Variants of a minibinder against a Streptomyces ANTAR domain-containing protein

The surface that the binder covered was long and mostly helical. It ran along a stretch of mixed hydrophobic and polar side chains, crossed a neighbouring helical face, and reached the end of a further helix and its adjoining loop. It belonged to our target, an ANTAR domain-containing protein from Streptomyces.

The target sequence: MDVPHSSRPEPAEVRHPQEPDDPATRISDLQRDNDHLQTALTSHAVIDQAIGVIIALGGLRPQQGFDVLRDVSQHTNIKLREIAGLVVDWALTRQLSDEVHRALDVALTRAQSAAAHTDPRDATTDEGERTADDGPPAA

The starting binder, 75 residues forming two helices joined by a loop: SPDMRLIRKLEQKKKLLQKLVPLSAIIDIGKAALILKENGMPVDEKTILSAIAAGKAAQVEFDKTAQALQDVDNQ

Predicted complex (target, then binder):
């Protein structure tokens, strides 16, 4: 009448590894992750600077700046990182090939048109937010 | 164990590097804004000054975090 007092027969039902395998595998994964992060610190600099140039010229948000770079890269068949370098060099030297400059103008215009679709015509009336206590919270 | 010590060191480095990467982006956007301002390109002044200020603040935090990373490497 008694069901076996089976207090957790773990051996047969234990999942294989539910965590990273051995320490050597974990070390290797962490080293790879850290190498990728270190590379991002150096290789993203030129792309991030190019984004800065583009968003300032186009009045864009940062995520739009990357899209502009990708658009120019695709239209010109020049690698993304190389386009970013050309854009930064242009900000420094005022020199940019006609081909890249035209592609950039098109991409900026396209991105600016997309930004206009978020027109603030739904601007809330700001009269309701003029409460007597609109000061910033000190804490 | 030596392996667990190395794992913890690498995990600490990972956390510091993960902080550095977004700070470096803010810094580099600010550097581009400074270049545009100094070369007189026709840009929105409010946007440029905001990006320069954010980049300067991010540089301070980046330098502190980079020092912490170097300290971990020296252990």

All the structures and binding outcomes here were computed, and none was measured. Each round made mutations in the binder and compared the result with the running best, which at first was the starting design.

Round 1. Mutating alanine 32 to glycine, in the binder's first helix, gave a design that ranked far better. Ala32 had rested against the target's Gln49 and Gly52, whereas Gly32 only grazed them and Val53. Elsewhere, binder Leu17, Ile29 and Leu36 gained contacts with target Gln38, Asp48 and Leu57, respectively, while binder Val43 left target Ala56. Glycine usually costs a helix some stability, but removing the methyl group plausibly let the two helices settle closer together. This became the running best.

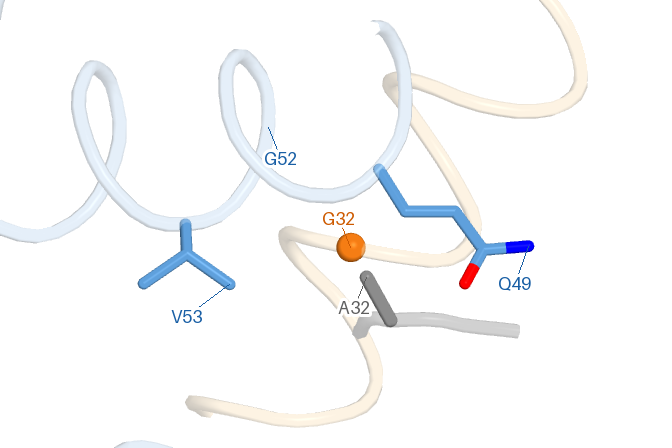
Alanine 32 to glycine, with the old side chain in gray, the new residue in orange, and target Gln49, Gly52 and Val53 in blue. Only one of the repeated predictions is pictured each time, with dashes for its possible hydrogen bonds; the text follows the consensus of the predictions, so the two can differ.

Round 2. Leucine 10 to lysine and lysine 14 to glutamate, earlier in that helix, were together predicted to be tolerated, and the running best stayed. Lys10 still lay against target Ile27 and Leu30, and now hydrogen-bonded to Gln31. Glu14 replaced a salt bridge to target Asp33 with a pairing of like charges. A gain may have offset a loss, or neither mattered much.

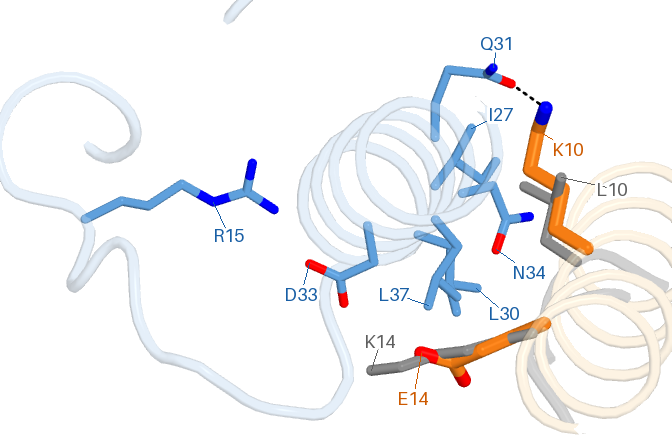
Leucine 10 to lysine and lysine 14 to glutamate, facing target Ile27, Leu30, Gln31 and Asp33.

Round 3. Lysine 13 to histidine, with serine 24 to valine, left the ranking about level. His13 remained at the fringe, near target Asn34 and Gln38. Val24 made hydrophobic contact with target Leu41, which the serine had only brushed, but binder Leu17 lost target Gln38. The pair was not kept.

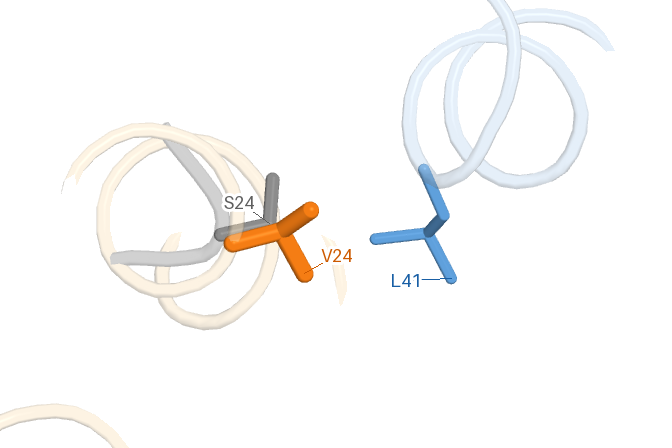
Serine 24 to valine, beside target Leu41.

Round 4. Lysine 31 to glutamate and leucine 36 to tyrosine, late in the first helix, underperformed in silico and were dropped. Position 31 skimmed target Gln49 with either side chain, and Tyr36 met the same target residues as the leucine: Val53, Ala56 and Leu57. Binder Asn39 gained packing against target Ala91, while binder Met41 lost target Arg94. That aliphatic patch may have suited a large, polar-tipped ring poorly, but the charge reversal could also have been responsible.

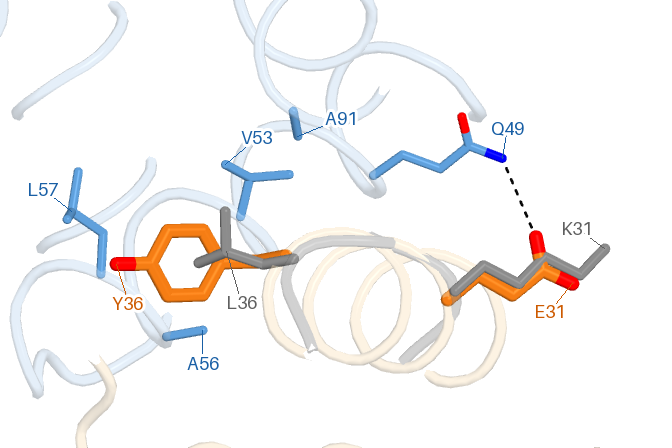
Leucine 36 to tyrosine and lysine 31 to glutamate, with target Gln49, Val53, Ala56 and Leu57.

Round 5. With leucine 10 to phenylalanine and lysine 13 to arginine, the design came out even in the prediction and was set aside. The ring kept contact with target Leu30 and Gln31 but gave up Ile27. Arg13 turned a glancing approach to target Asn34 into a hydrogen bond, and binder Ile7 reached target Leu30, apparently rearranging this region without improving it.

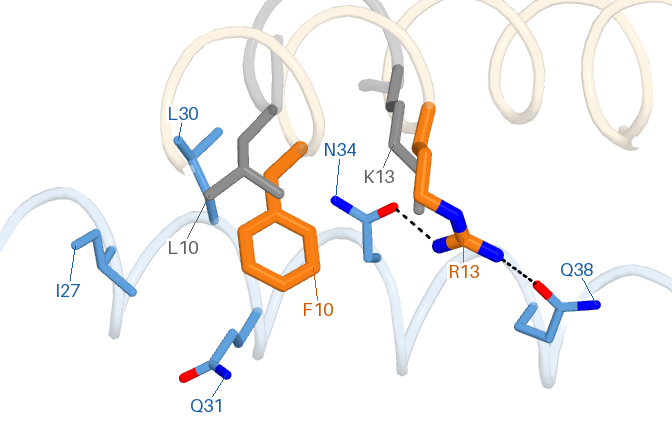
Leucine 10 to phenylalanine and lysine 13 to arginine, near target Ile27, Leu30, Gln31 and Asn34.

Round 6. Leucine 20 to serine, midway along the first helix, ranked about the same and was not adopted. Both side chains made only marginal contact with target Leu41, so there was probably little to lose. Binder Phe62 also came against Leu41, which may have compensated for the smaller side chain.

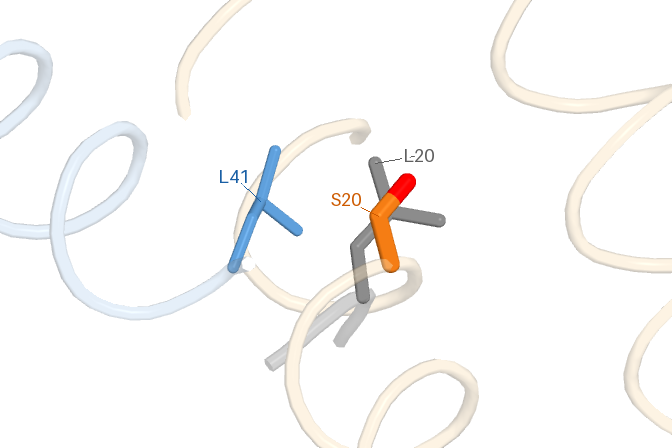
Leucine 20 to serine, next to target Leu41.

Round 7. Alanine 33 to tyrosine was predicted to be neutral. The alanine had scarcely reached the target, while the ring lay across its Gly52, Ile55 and Ala56, and binder Val43 regained Ala56. In exchange, binder Asp44 lost its backbone hydrogen bond to target Ala56 and its contact with Gly59, and binder Thr47 lost target Ile55. The added bulk seemed to displace about as much as it supplied, and Ala33 stayed.

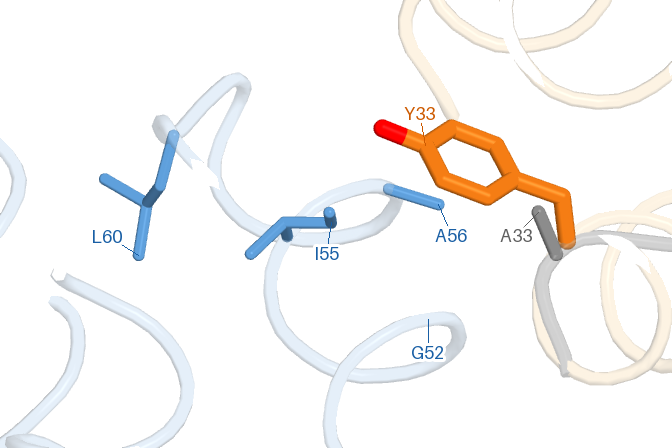
Alanine 33 to tyrosine, with target Gly52, Ile55, Ala56 and Leu60.

Round 8. Isoleucine 7 to methionine and lysine 13 to glutamate neither outperformed nor underperformed the running best in silico, so it stood. Met7, also hydrophobic, covered target Pro23, Arg26 and Ile27 as isoleucine had, although binder Asp3 slipped off Pro23. Position 13 hardly met target Asn34 with either charge, which may explain its indifference.

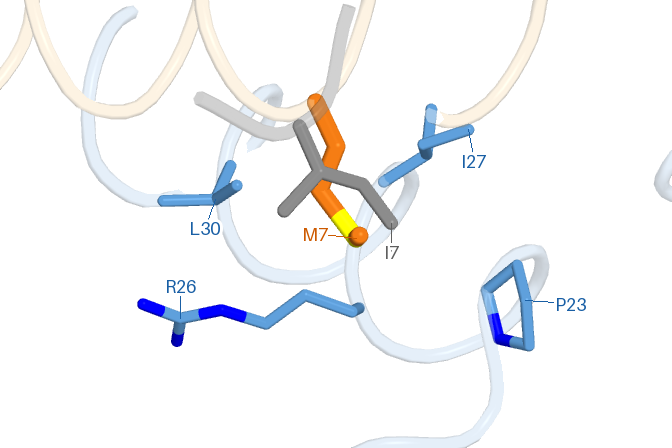
Isoleucine 7 to methionine, among target Pro23, Arg26, Ile27 and Leu30.

Round 9. Glutamate 11 to aspartate and aspartate 44 to glutamate made no appreciable difference to the prediction, and neither was retained. The shorter Asp11 held the salt bridge to target Arg26 but no longer reached Leu30. In the binder's loop, Glu44 preserved the contact with target Gly59 and the hydrogen bond to Ala56, which joined backbone to backbone and so presumably depended little on the side chain.

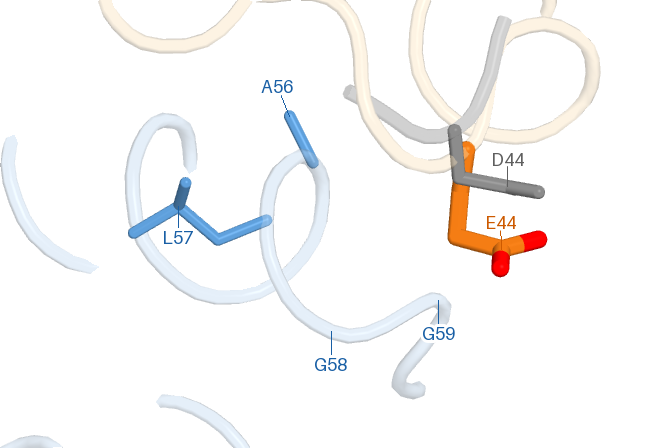
Aspartate 44 to glutamate, alongside target Ala56, Leu57, Gly58 and Gly59.

Round 10. Leucine 6 to glutamate, near the binder's amino terminus, was predicted to be tolerated but did not replace the running best. Both residues leaned on target Ile27. Glutamate's methylene groups could probably provide that contact while its charge stayed in water.

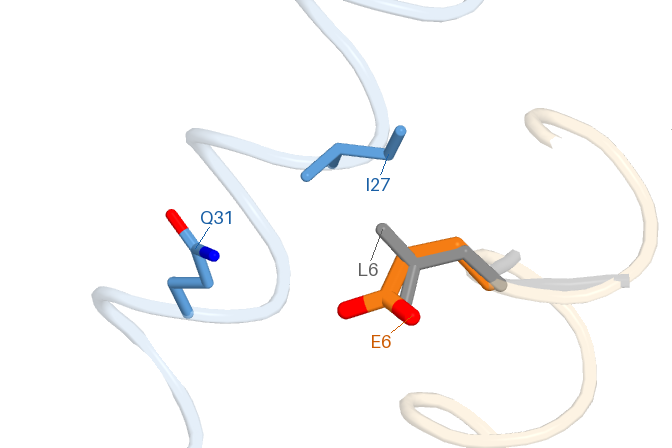
Leucine 6 to glutamate, near target Ile27 and Gln31.

Round 11. Isoleucine 48 to threonine and aspartate 73 to lysine, both in the second helix, came out ahead in the prediction. Thr48 sat against target Ala56 as isoleucine had, and Lys73 just reached target Gln38, where the aspartate had had no lasting partner. Binder Leu36 gained target Ala91, and binder Val43 returned to Ala56. A smaller residue at 48 may have let the loop seat more closely, although the two mutations were not tested separately. Both joined Gly32 in the running best.

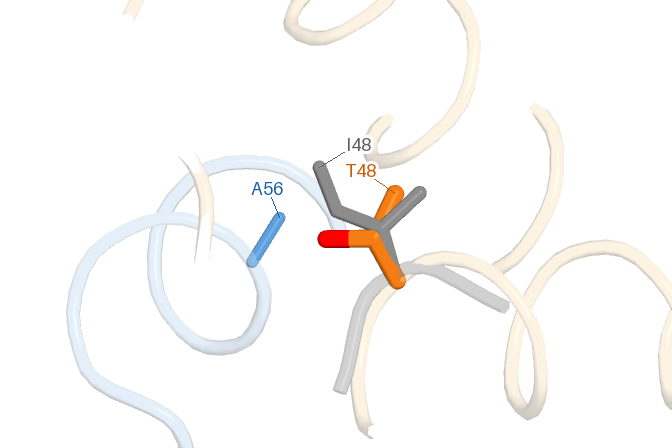
Isoleucine 48 to threonine, beside target Ala56.

Round 12. Aspartate 3 to tyrosine, paired with isoleucine 26 to arginine, ranked level with the new running best and was not carried forward. Tyr3 kept the aspartate's contact with target Pro23 but lost Ile27. Binder position 26 had no persistent contact before or after, so neither large side chain extended the interface.

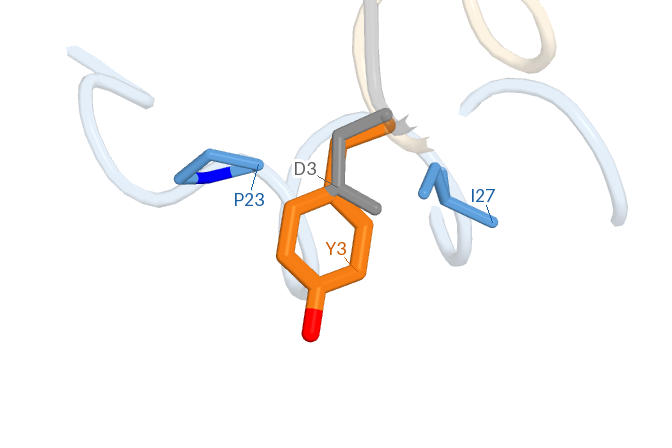
Aspartate 3 to tyrosine, with target Pro23 and Ile27.

Round 13. Aspartate 3 to glutamine and isoleucine 7 to arginine were predicted neither to stabilize nor to destabilize the complex. Gln3 drew back from target Pro23 and Ile27. Arg7 lost both and stayed against target Arg26, bringing positive charges together. That this cost so little suggested that the tip of the helix contributed only modestly. The running best was unchanged.

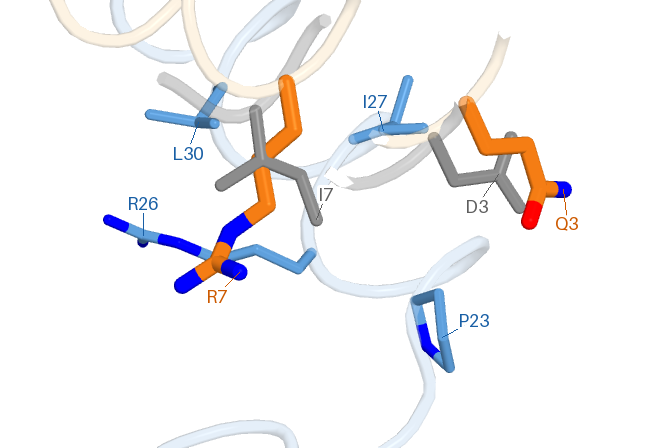
Isoleucine 7 to arginine and aspartate 3 to glutamine, facing target Pro23, Arg26, Ile27 and Leu30.

Round 14. Aspartate 28 to asparagine, in the first helix, performed about equally in silico. The amide kept the contacts with target Ala45, Asp48 and Gln49, removed a negative charge beside Asp48, and hydrogen-bonded to Gln49. The chemistry looked favorable, so the contacts did not explain the flat result. Asp28 remained.

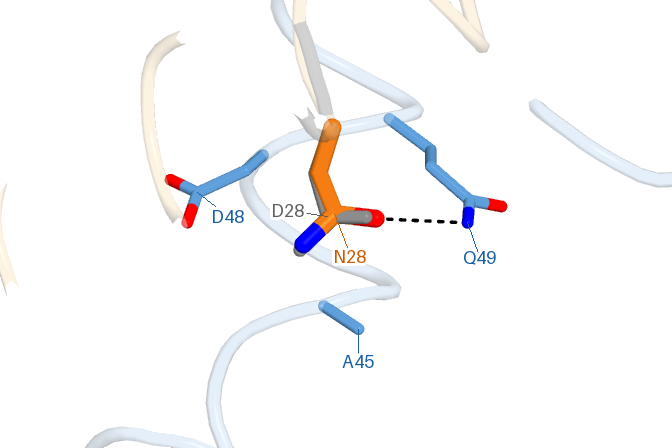
Aspartate 28 to asparagine, opposite target Ala45, Asp48 and Gln49.

Round 15. After lysine 14 to arginine and isoleucine 35 to phenylalanine, the ranking hardly moved, and the pair was left behind. Arg14 maintained the salt bridge to target Asp33 and added contact with Leu30 and a backbone hydrogen bond to Asn34, but approached the target's positive Arg26. Phe35 stayed on target Leu92 and traded Ala91 for Gln49 and Val88. Gains and costs may have balanced.

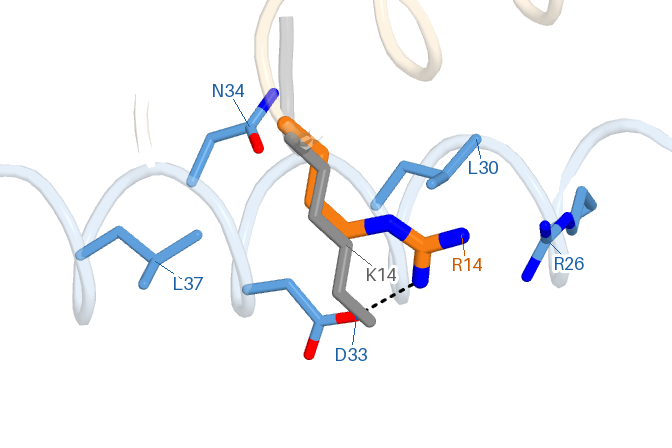
Lysine 14 to arginine, with target Arg26, Leu30, Asp33 and Asn34.

Round 16. Threonine 47 to lysine, early in the second helix, was predicted to be tolerated, without earning a place in the running best. The longer side chain kept target Gly59 and exchanged Ile55 for Leu60, while binder Ala33 came against target Gly52. This edge of the site appeared to accept either arrangement.

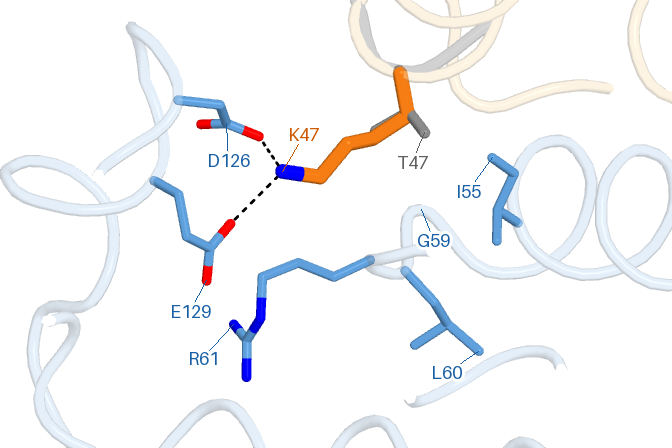
Threonine 47 to lysine, near target Ile55, Gly59 and Leu60.

Round 17. Proline 22 to lysine and lysine 73 to isoleucine came out even in the prediction and were not kept. Neither residue at binder position 22 engaged the target consistently, and Ile73 lost the lysine's faint contact with target Gln38. That contact therefore seemed dispensable, although replacing a proline within a helix could have masked a cost.

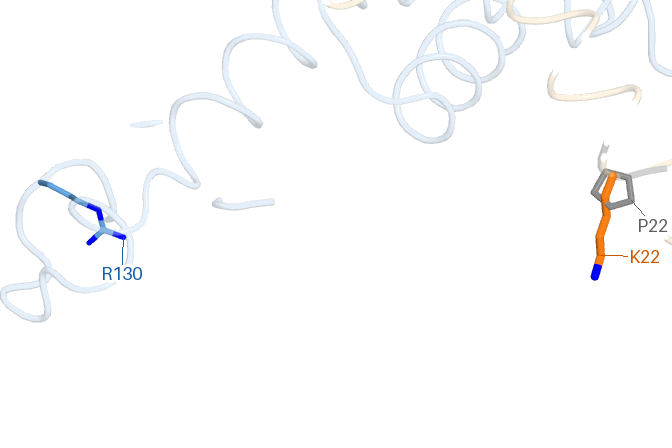
Proline 22 to lysine, shown with target Arg130.

The overall best was thus the design from round 11, which carried Gly32, Thr48 and Lys73. It ranked far better than the start, and its interface was predicted with confidence.

Its sequence: SPDMRLIRKLEQKKKLLQKLVPLSAIIDIGKGALILKENGMPVDEKTTLSAIAAGKAAQVEFDKTAQALQDVKNQ

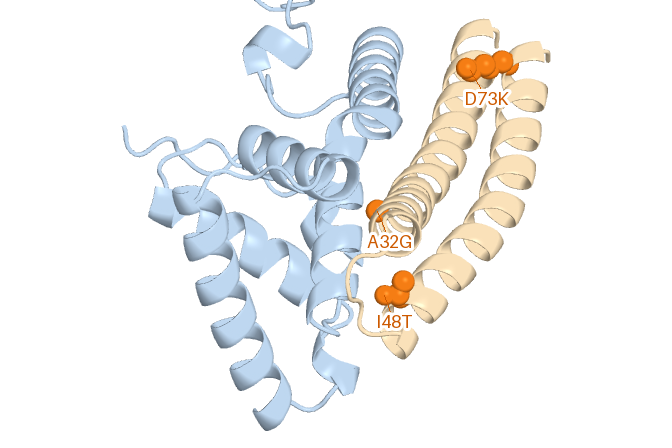
The whole final complex, with the target in pale blue, the binder in pale orange, and the mutated positions 32, 48 and 73 as orange spheres.

So what did this target want from a binder? The predictions favored a long helix that laid hydrophobic side chains, here Leu10, Leu17 and Val21, along the target's Ile27, Leu30, Leu37 and Leu41. The early part of that helix accepted many substitutions, including the loss of the salt bridge from binder Lys14. Further along, the binder's aliphatic Ile29, Ile35 and Leu36 covered the target around Gly52, Val53, Leu57 and Leu92, and the backbone of binder residue 44 hydrogen-bonded to target Ala56 with either acidic side chain.

Above all, the predictions favored glycine at binder position 32, opposite target Gln49 and Gly52, where even alanine appeared too large. They also favored a small threonine at binder position 48, against target Ala56, when it came with lysine at 73. The combination to avoid was glutamate at 31 with tyrosine at 36, and variants with extra rings or hydrogen bonds elsewhere brought no clear advantage. The modelled target seemed chiefly to reward a close fit, with small binder residues facing its Gly52 and Ala56 and aliphatic ones packed around them.